The binder covers a largely helical face of its target, a nucleotidyltransferase family protein. Leucine, isoleucine, valine and alanine side chains form a nonpolar strip there, bordered by charged residues and neighbouring loops. The binder meets it with two helices and an N-terminal loop.

Target sequence: MLDWDEVRARIVALGMGLDDVILMGSGPMLAHGLVDRIGDVDLVARGAAWRHAALCGSSEAGARGDQVVRLHGSVEVFSGWFGRPADEVFATASRVDGILVGSLEEVLAFKLVLGRPKDLPHIAILREAIRRSGTSFS

Starting binder: MRRAEELSREEMEELRRDVAEIRRLIQRYARLFEEAVRSGRADASERSAFNRLLYWAAVDAQLYLKGPERERAFRRVLEAFL

Predicted starting complex, target first:
């Protein structure tokens, strides 16, 4: 199980351009402090960053329908997200401590699609966090 | 450590049922869109936009909707492309 500093360090250590890598999966929850640790580092990469990842390991078709490279340290790099082009995911990203992260709504959406029992506590946390940001006014 | 609000066993079971229903609706309306594409009633080039709206409808359904309103929300997504 990895904390935020460990996740950031692994992403940076890959040597990929940080504007072309985005943290997905449960990573955005960790980045926003909704959970303390996560088990895997799920990344979406585009352009030269994807090609870099593909040189570091063998790409294969993942369970989610996109190409994936599985790297050491519990890092997985995807070429897209649930069949969506990588650029669509980047369009909703925000930057946290130098790392692009997917939106909490995107995380909620993919956990609803998966519907796994282990995602239920995360869905509850995400519902609360999204409601709070929806009631915040500048 | 940030605390998430703890749910009772009953609340977790209700959430489990809600998520299962929402997942079923996502799958059904995705299949209906694919059938419309296959039959020439819809434009396959808009698949990504449809999937994005469908997933956002699922978020709203999880946060705000109950019963028949969930079904209507998913139907409205499909109707936007037909």
């Amino acid at each position: 199980m990895l904390d935020w500093d460990e996740v950031r360090a692994r992403i940076v250590a890959l040597g990929m351009g940080l504007d072309d890598v985005i943290l997905m999966g449960s990573g955005p929850m960790l980045a926003h402090g909704l959970v303390d640790r996560i088990g895997d580092v799920d990344l979406v990469a585009r352009g030269a960053a994807w090609r870099h990842a593909a040189l570091c390991g063998s790409s294969e078709a993942g369970a989610r329908g996109d190409q994936v490279v599985r790297l050491h340290g519990s890092v997985e790099v995807f070429s897209g997200w649930f069949g969506r082009p990588a650029d669509e995911v980047f369009a909703t990203a925000s930057r946290v401590d130098g790392i692009l992260v997917g939106s909490l709504e995107e995380v909620l959406a993919f956990k609803l699609v998966l519907g796994r029992p282990k995602d239920l506590p995360h869905i509850a946390i995400l519902r609360e966090a999204i409601r709070r940001s929806g009631t915040s006014f500048s | 450590m940030r605390r998430a609000e703890e749910l009772s066993r009953e609340e977790m079971e209700e959430l489990r049922r809600d998520v299962a229903e929402i997942r079923r609706l996502i799958q059904r309306y995705a299949r209906l869109f694919e059938e419309a594409v296959r039959s020439g009633r819809a434009d396959a080039s808009e698949r990504s936009a449809f999937n994005r709206l469908l997933y956002w409808a699922a978020v709203d359904a999880q946060l705000y909707l109950k019963g028949p309103e969930r079904e209507r929300a998913f139907r409205r997504v499909l109707e936007a492309f037909l």

All structures and effects on binding here are computed, not measured. Each candidate is made from the baseline, the best design so far, and judged against it.

## Y55->T

Y55, on binder helix 2, rests against target V113. For Y55->T, the model expects binding to hold, and the baseline stays. The threonine touches target A109 instead, so the aromatic ring seems dispensable.

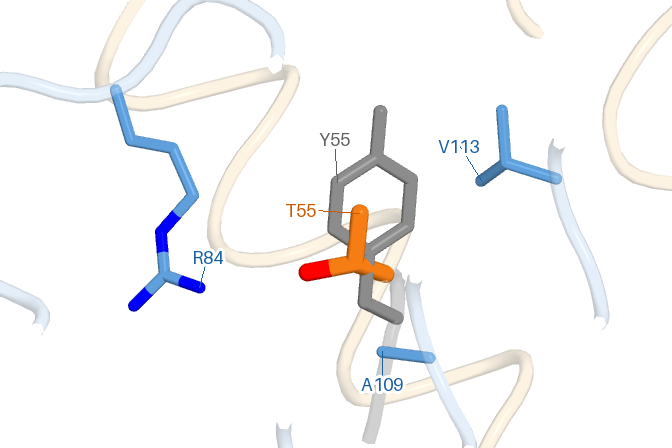
Y55->T, with the old side chain in gray, the new one in orange, and target R84, A109 and V113 in blue. Throughout, dashed lines are the polar contacts of just the one model drawn; a bond that most other predictions lack is treated as absent in the text.

## L15->Y + S48->N

L15 on helix 1 lies against target L120 and A124, while S48 on helix 2 hydrogen-bonds to target E88. The binder with L15->Y + S48->N is predicted to bind far less avidly than the baseline. The tyrosine trades target L120 for R127, and the asparagine only grazes target G83. A bulky ring may fit the nonpolar strip poorly, though either replacement could be responsible.

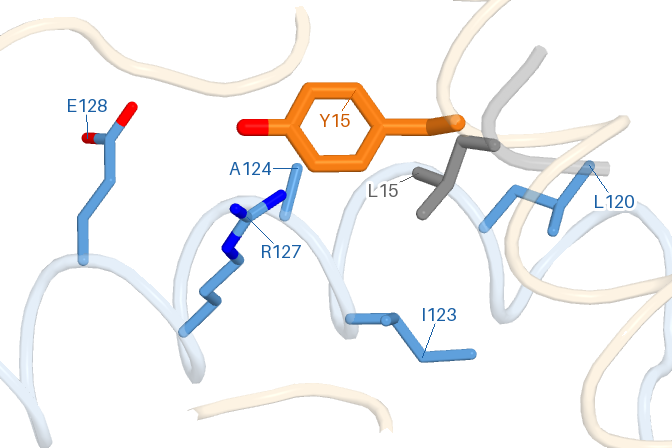
L15->Y beside target L120, I123, A124, R127 and E128.

## V19->I

V19 on helix 1 sits among target L112, L120 and I123. Should V19->I be adopted, the target is expected to be held far more weakly. The model cannot place this binder with confidence. Since isoleucine adds only one carbon, the likely reading is that the site has no room to spare.

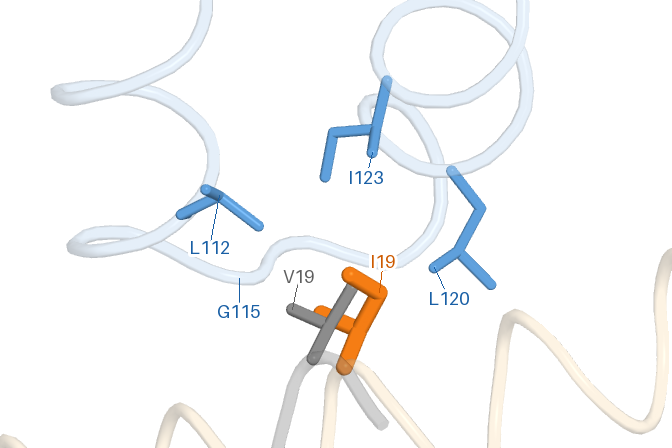
V19->I among target L112, G115, L120 and I123.

## R23->F

R23 on helix 1 hydrogen-bonds to the backbone of target V113 and L114 and leans on L114. With R23->F applied, predicted binding is sharply reduced. Again no reliable pose emerges. Arginine suits the exposed carbonyls at the end of a target helix, and phenylalanine probably fails because its ring cannot donate those hydrogen bonds.

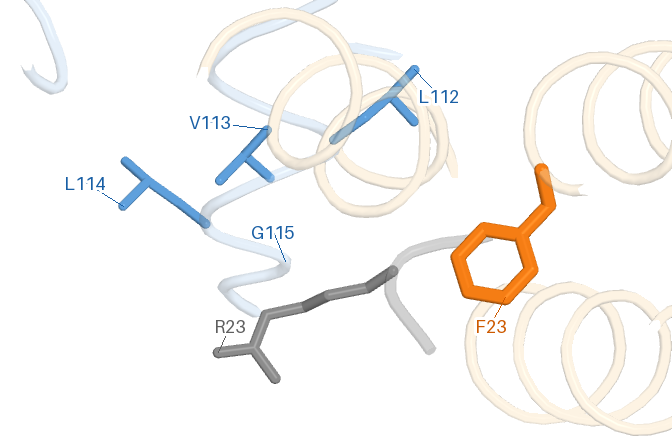
R23->F, laid onto the earlier design's pose, with target L112, V113, L114 and G115.

## A30->E + W56->Q

A30 on helix 1 has no steady partner, and W56 on helix 2 lies against target E105. For A30->E + W56->Q, the model expects binding to rise, and this becomes the baseline. Neither new side chain makes a lasting contact, although binder R52 now touches target R84 and binder Q62 reaches target L108. These contacts neither explain the gain nor assign it to one replacement.

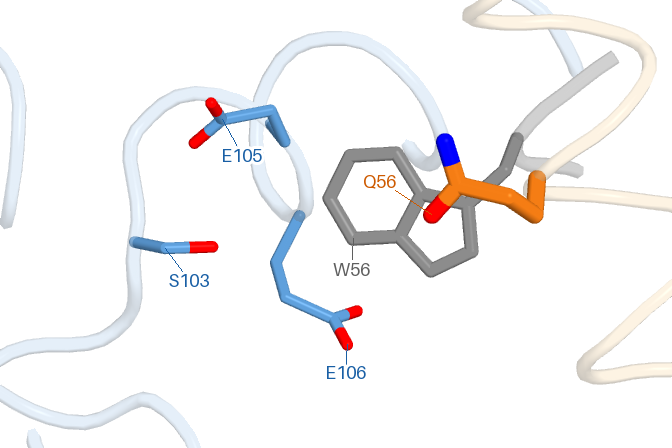
W56->Q near target S103, E105 and E106.

## L7->F

L7, in the N-terminal loop, only brushes target A124 in this baseline. The binder with L7->F should, by the model's estimate, bind more avidly, and the replacement is carried forward. The ring spreads over target A124, I125 and E128. Binder M1 now meets target E128 and R132, and binder R3 hydrogen-bonds to the backbone of target L34, while binder A4 eases off target I125. The larger nonpolar surface plausibly anchors the loop.

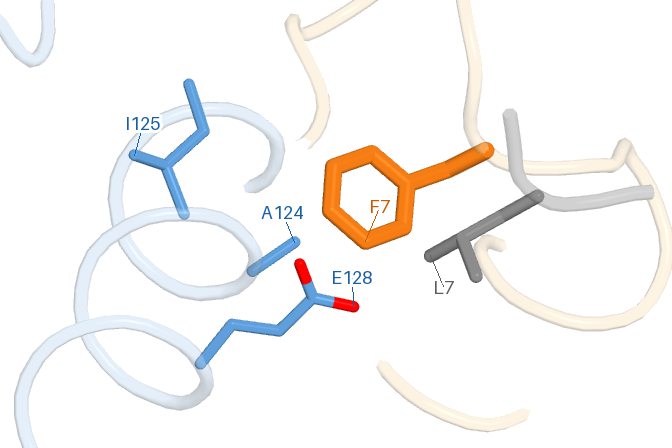
L7->F with target A124, I125 and E128.

## L15->P

Binder L15 now contacts target L120, I123 and A124. Should L15->P be adopted, the modelled hold on the target will be weaker. Proline keeps none of these contacts, and the binder's loop loses ties, including the salt bridge from R2 to target E128. Lost packing is a likely cause, perhaps compounded by proline distorting helix 1.

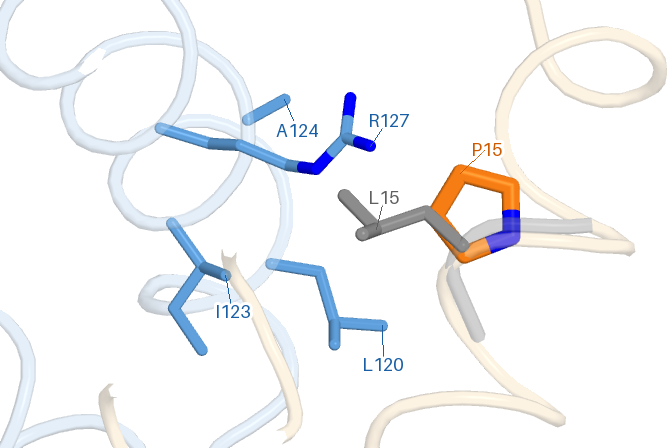
L15->P with target L120, I123, A124 and R127.

## F7->T + I26->N

Binder F7 covers target A124, I125 and E128, and I26 on helix 1 presses against target L112 and V113. With F7->T + I26->N applied, computed binding is greatly reduced. The threonine finds no stable partner, the asparagine just skims V113, and binder M1 loses target E128, A129 and R132. Both replacements put polar groups where nonpolar ones packed, which probably explains the drop, but their shares cannot be separated.

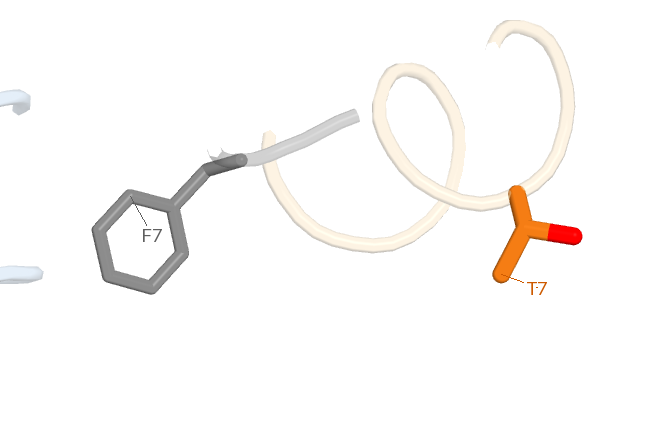
F7->T, with the old binder laid onto the new pose and no target residue near enough to draw.

## L15->W + Y55->M

Binder L15 sits on target L120, I123 and A124, and binder Y55 on target V113. For L15->W + Y55->M, the model expects binding to fall steeply. Methionine keeps V113 and adds target A109, whereas tryptophan leaves L120 and I123 for target R127, much as tyrosine did. Position 15 is therefore the likelier culprit, though this pair cannot prove it.

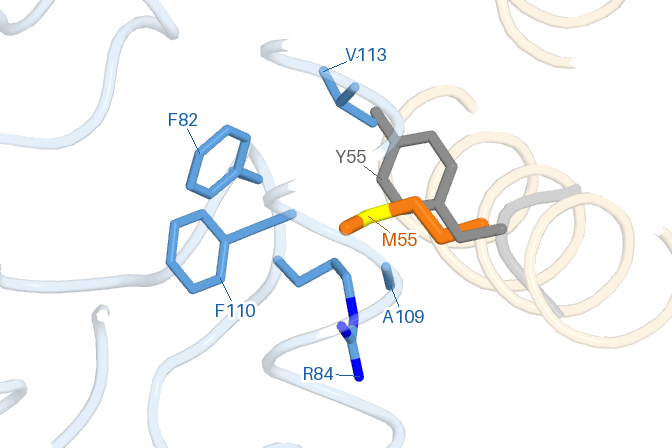
Y55->M with target F82, R84, A109, F110 and V113.

## R16->F

R16 on helix 1 leans on target L120. The binder with R16->F is predicted to bind about as avidly as the baseline, which is retained. Phenylalanine touches the same leucine, suggesting that this contact needs some nonpolar surface but no charge.

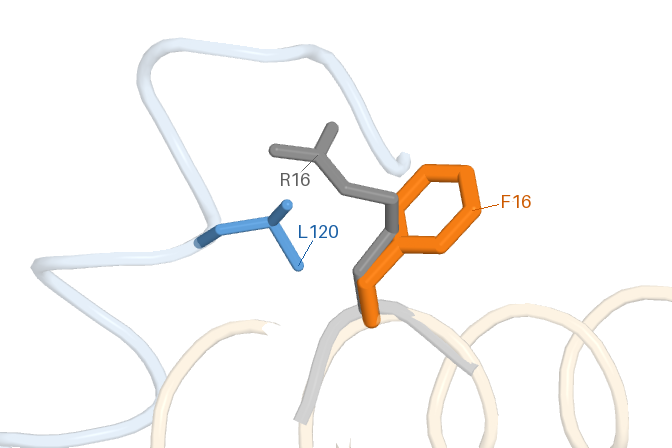
R16->F beside target L120.

## D18->G + L63->I

D18 on helix 1 grazes target R127. L63 on helix 2 contacts target L108, R127 and I130, with a backbone hydrogen bond to R131. Should D18->G + L63->I be adopted, the target is expected to be held about equally tightly, so the baseline stands. Glycine makes no steady contact, while isoleucine packs against the same neighbours without the hydrogen bond. Either aliphatic shape appears to fit.

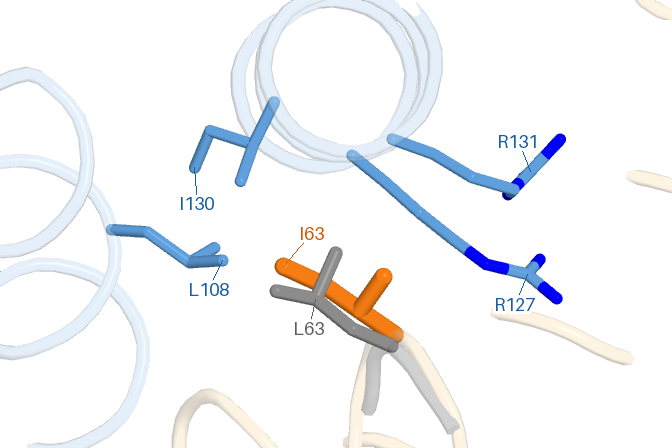
L63->I with target L108, R127, I130 and R131.

## S48->T + Y55->Q

Binder S48 hydrogen-bonds to target E88, and binder Y55 rests on target V113. With S48->T + Y55->Q applied, predicted binding is roughly maintained, and neither is kept. Threonine hydrogen-bonds to the backbone of target G83 and touches P85, and glutamine bonds to the backbone of target F82. These contacts with the target's loop may offset those given up.

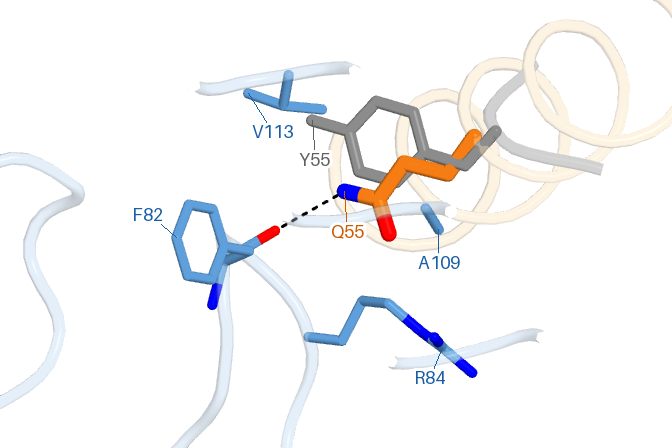
Y55->Q with target F82, R84, A109 and V113.

## A4->M + Y64->K

A4 in the binder's loop lightly touches target P121 and I125, as Y64 on helix 2 does target I130. For A4->M + Y64->K, the model expects binding to stay about level, leaving the baseline unchanged. Methionine settles more fully onto P121 and I125, and lysine has no regular partner. Both positions look peripheral, unless their effects cancel.

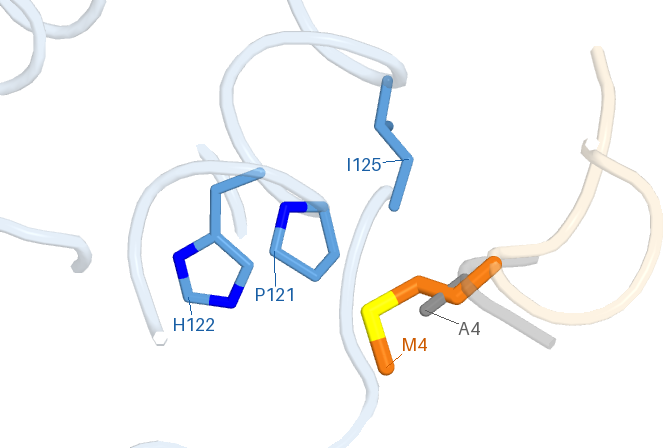
A4->M with target P121, H122 and I125.

## R2->K + Y55->R

Binder R2 forms a salt bridge with target E128, and binder Y55 lies on target V113. The binder with R2->K + Y55->R is expected to bind less avidly than the baseline. Lysine loses the bridge and only brushes target I125 and R132. The new arginine keeps V113 and hydrogen-bonds to the backbone of target F82, but sits close to target R64 and R84. Charge repulsion, the missing bridge or both could account for the decline.

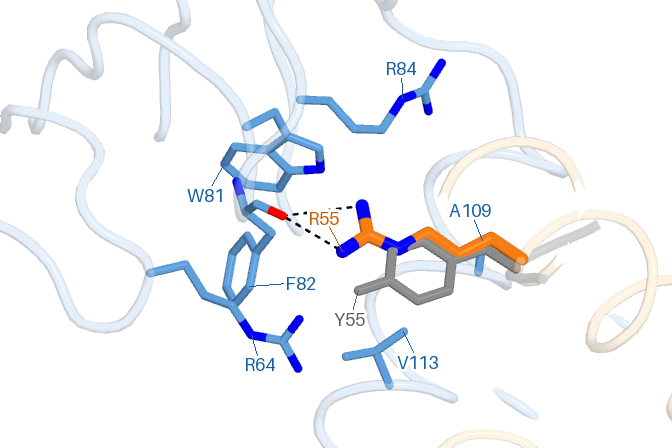
Y55->R with target R64, F82, R84 and V113.

## N51->L + Q56->R

Neither N51 nor Q56, both on helix 2, touches the target consistently. Should N51->L + Q56->R be adopted, the target is predicted to be held more tightly, and the pair joins the baseline. Leucine lies against target G83 and R84, and binder S48 also meets R84, while the new arginine has no steady partner. Added packing on the target's loop is the visible explanation, but a longer-range charge effect from R56 is also possible.

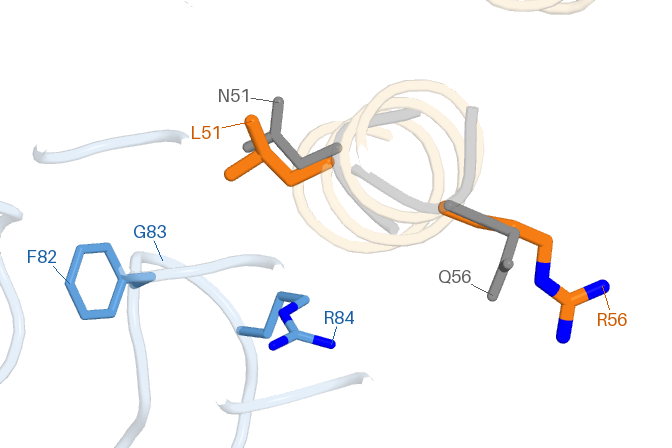
N51->L + Q56->R with target F82, G83 and R84.

## Q62->R

Q62 on helix 2 lies among target L108, L112, I123 and R127. With Q62->R applied, modelled binding is essentially maintained, and the baseline keeps glutamine. Arginine preserves those contacts and makes a backbone hydrogen bond to R127, but also brings like charges together. The effects may balance.

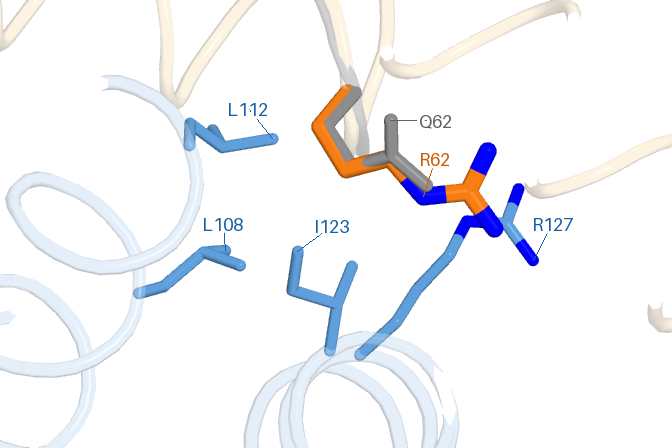
Q62->R among target L108, L112, I123 and R127.

## A58->I

A58 on helix 2 just reaches target L112. For A58->I, the model expects binding to hold, so alanine stays. Isoleucine fits against target A109 and L112, and binder D18 gains a salt bridge to target R127. However, binder R23 stops packing against target L114, and binder Y55 loses a hydrogen bond to target R64. The extra bulk seems merely to redistribute contacts.

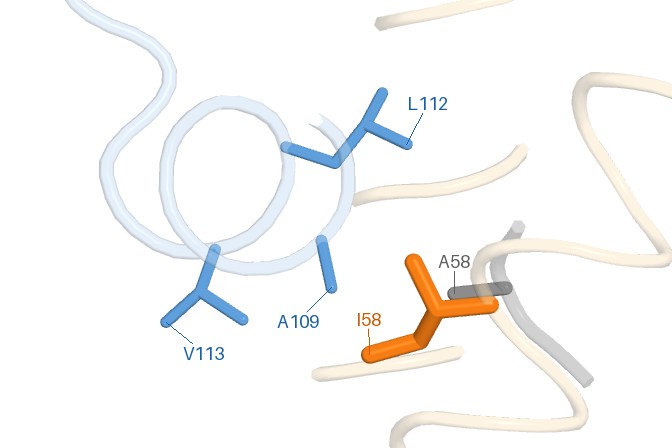
A58->I with target A109, L112 and V113.

## What this target wants

The best design carries L7->F + A30->E + N51->L + W56->R relative to the start. It is predicted to bind far better than the starting binder, and its interface is modelled with confidence.

Final binder: MRRAEEFSREEMEELRRDVAEIRRLIQRYERLFEEAVRSGRADASERSAFLRLLYRAAVDAQLYLKGPERERAFRRVLEAFL

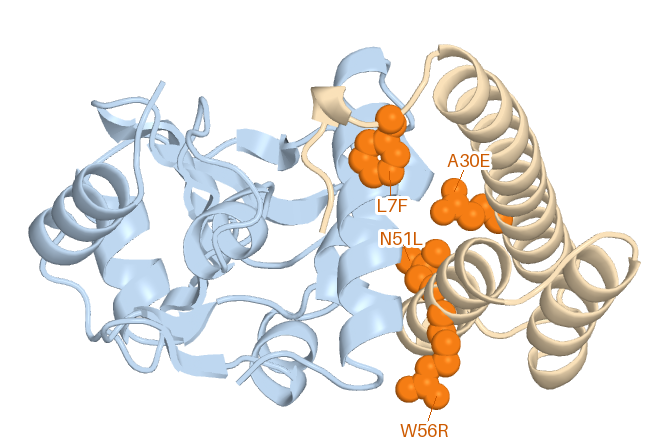
The whole final complex, with the target in pale blue, the binder in pale orange and the side chains that differ from the start as orange spheres.

The predictions favor closely fitted aliphatic side chains on binder helix 1, with L15, V19 and I26 covering target L112, V113, L120, I123 and A124. Beside them, they favor a hydrogen-bond donor, binder R23, at the backbone of target V113 and L114. On helix 2, binder V59, Q62 and L63 extend the packing around target L108.

At the edges, they favor a large nonpolar residue at binder position 7, where phenylalanine covers target A124, I125 and E128. The best design also places L51 against target G83 and R84, and E30 in a salt bridge with target R64, though neither replacement is tested alone. Binder positions 16, 58, 62 and 63 accept the alternatives tried, and position 55 accepts threonine or glutamine.

The predictions argue against extra bulk at binder position 19, proline at 15 and phenylalanine at 23. Less certainly, because the evidence comes from paired replacements, they also disfavor aromatic rings at 15, small polar residues at 7 and 26, loss of the R2 salt bridge, and a positive charge at 55 next to target R64 and R84.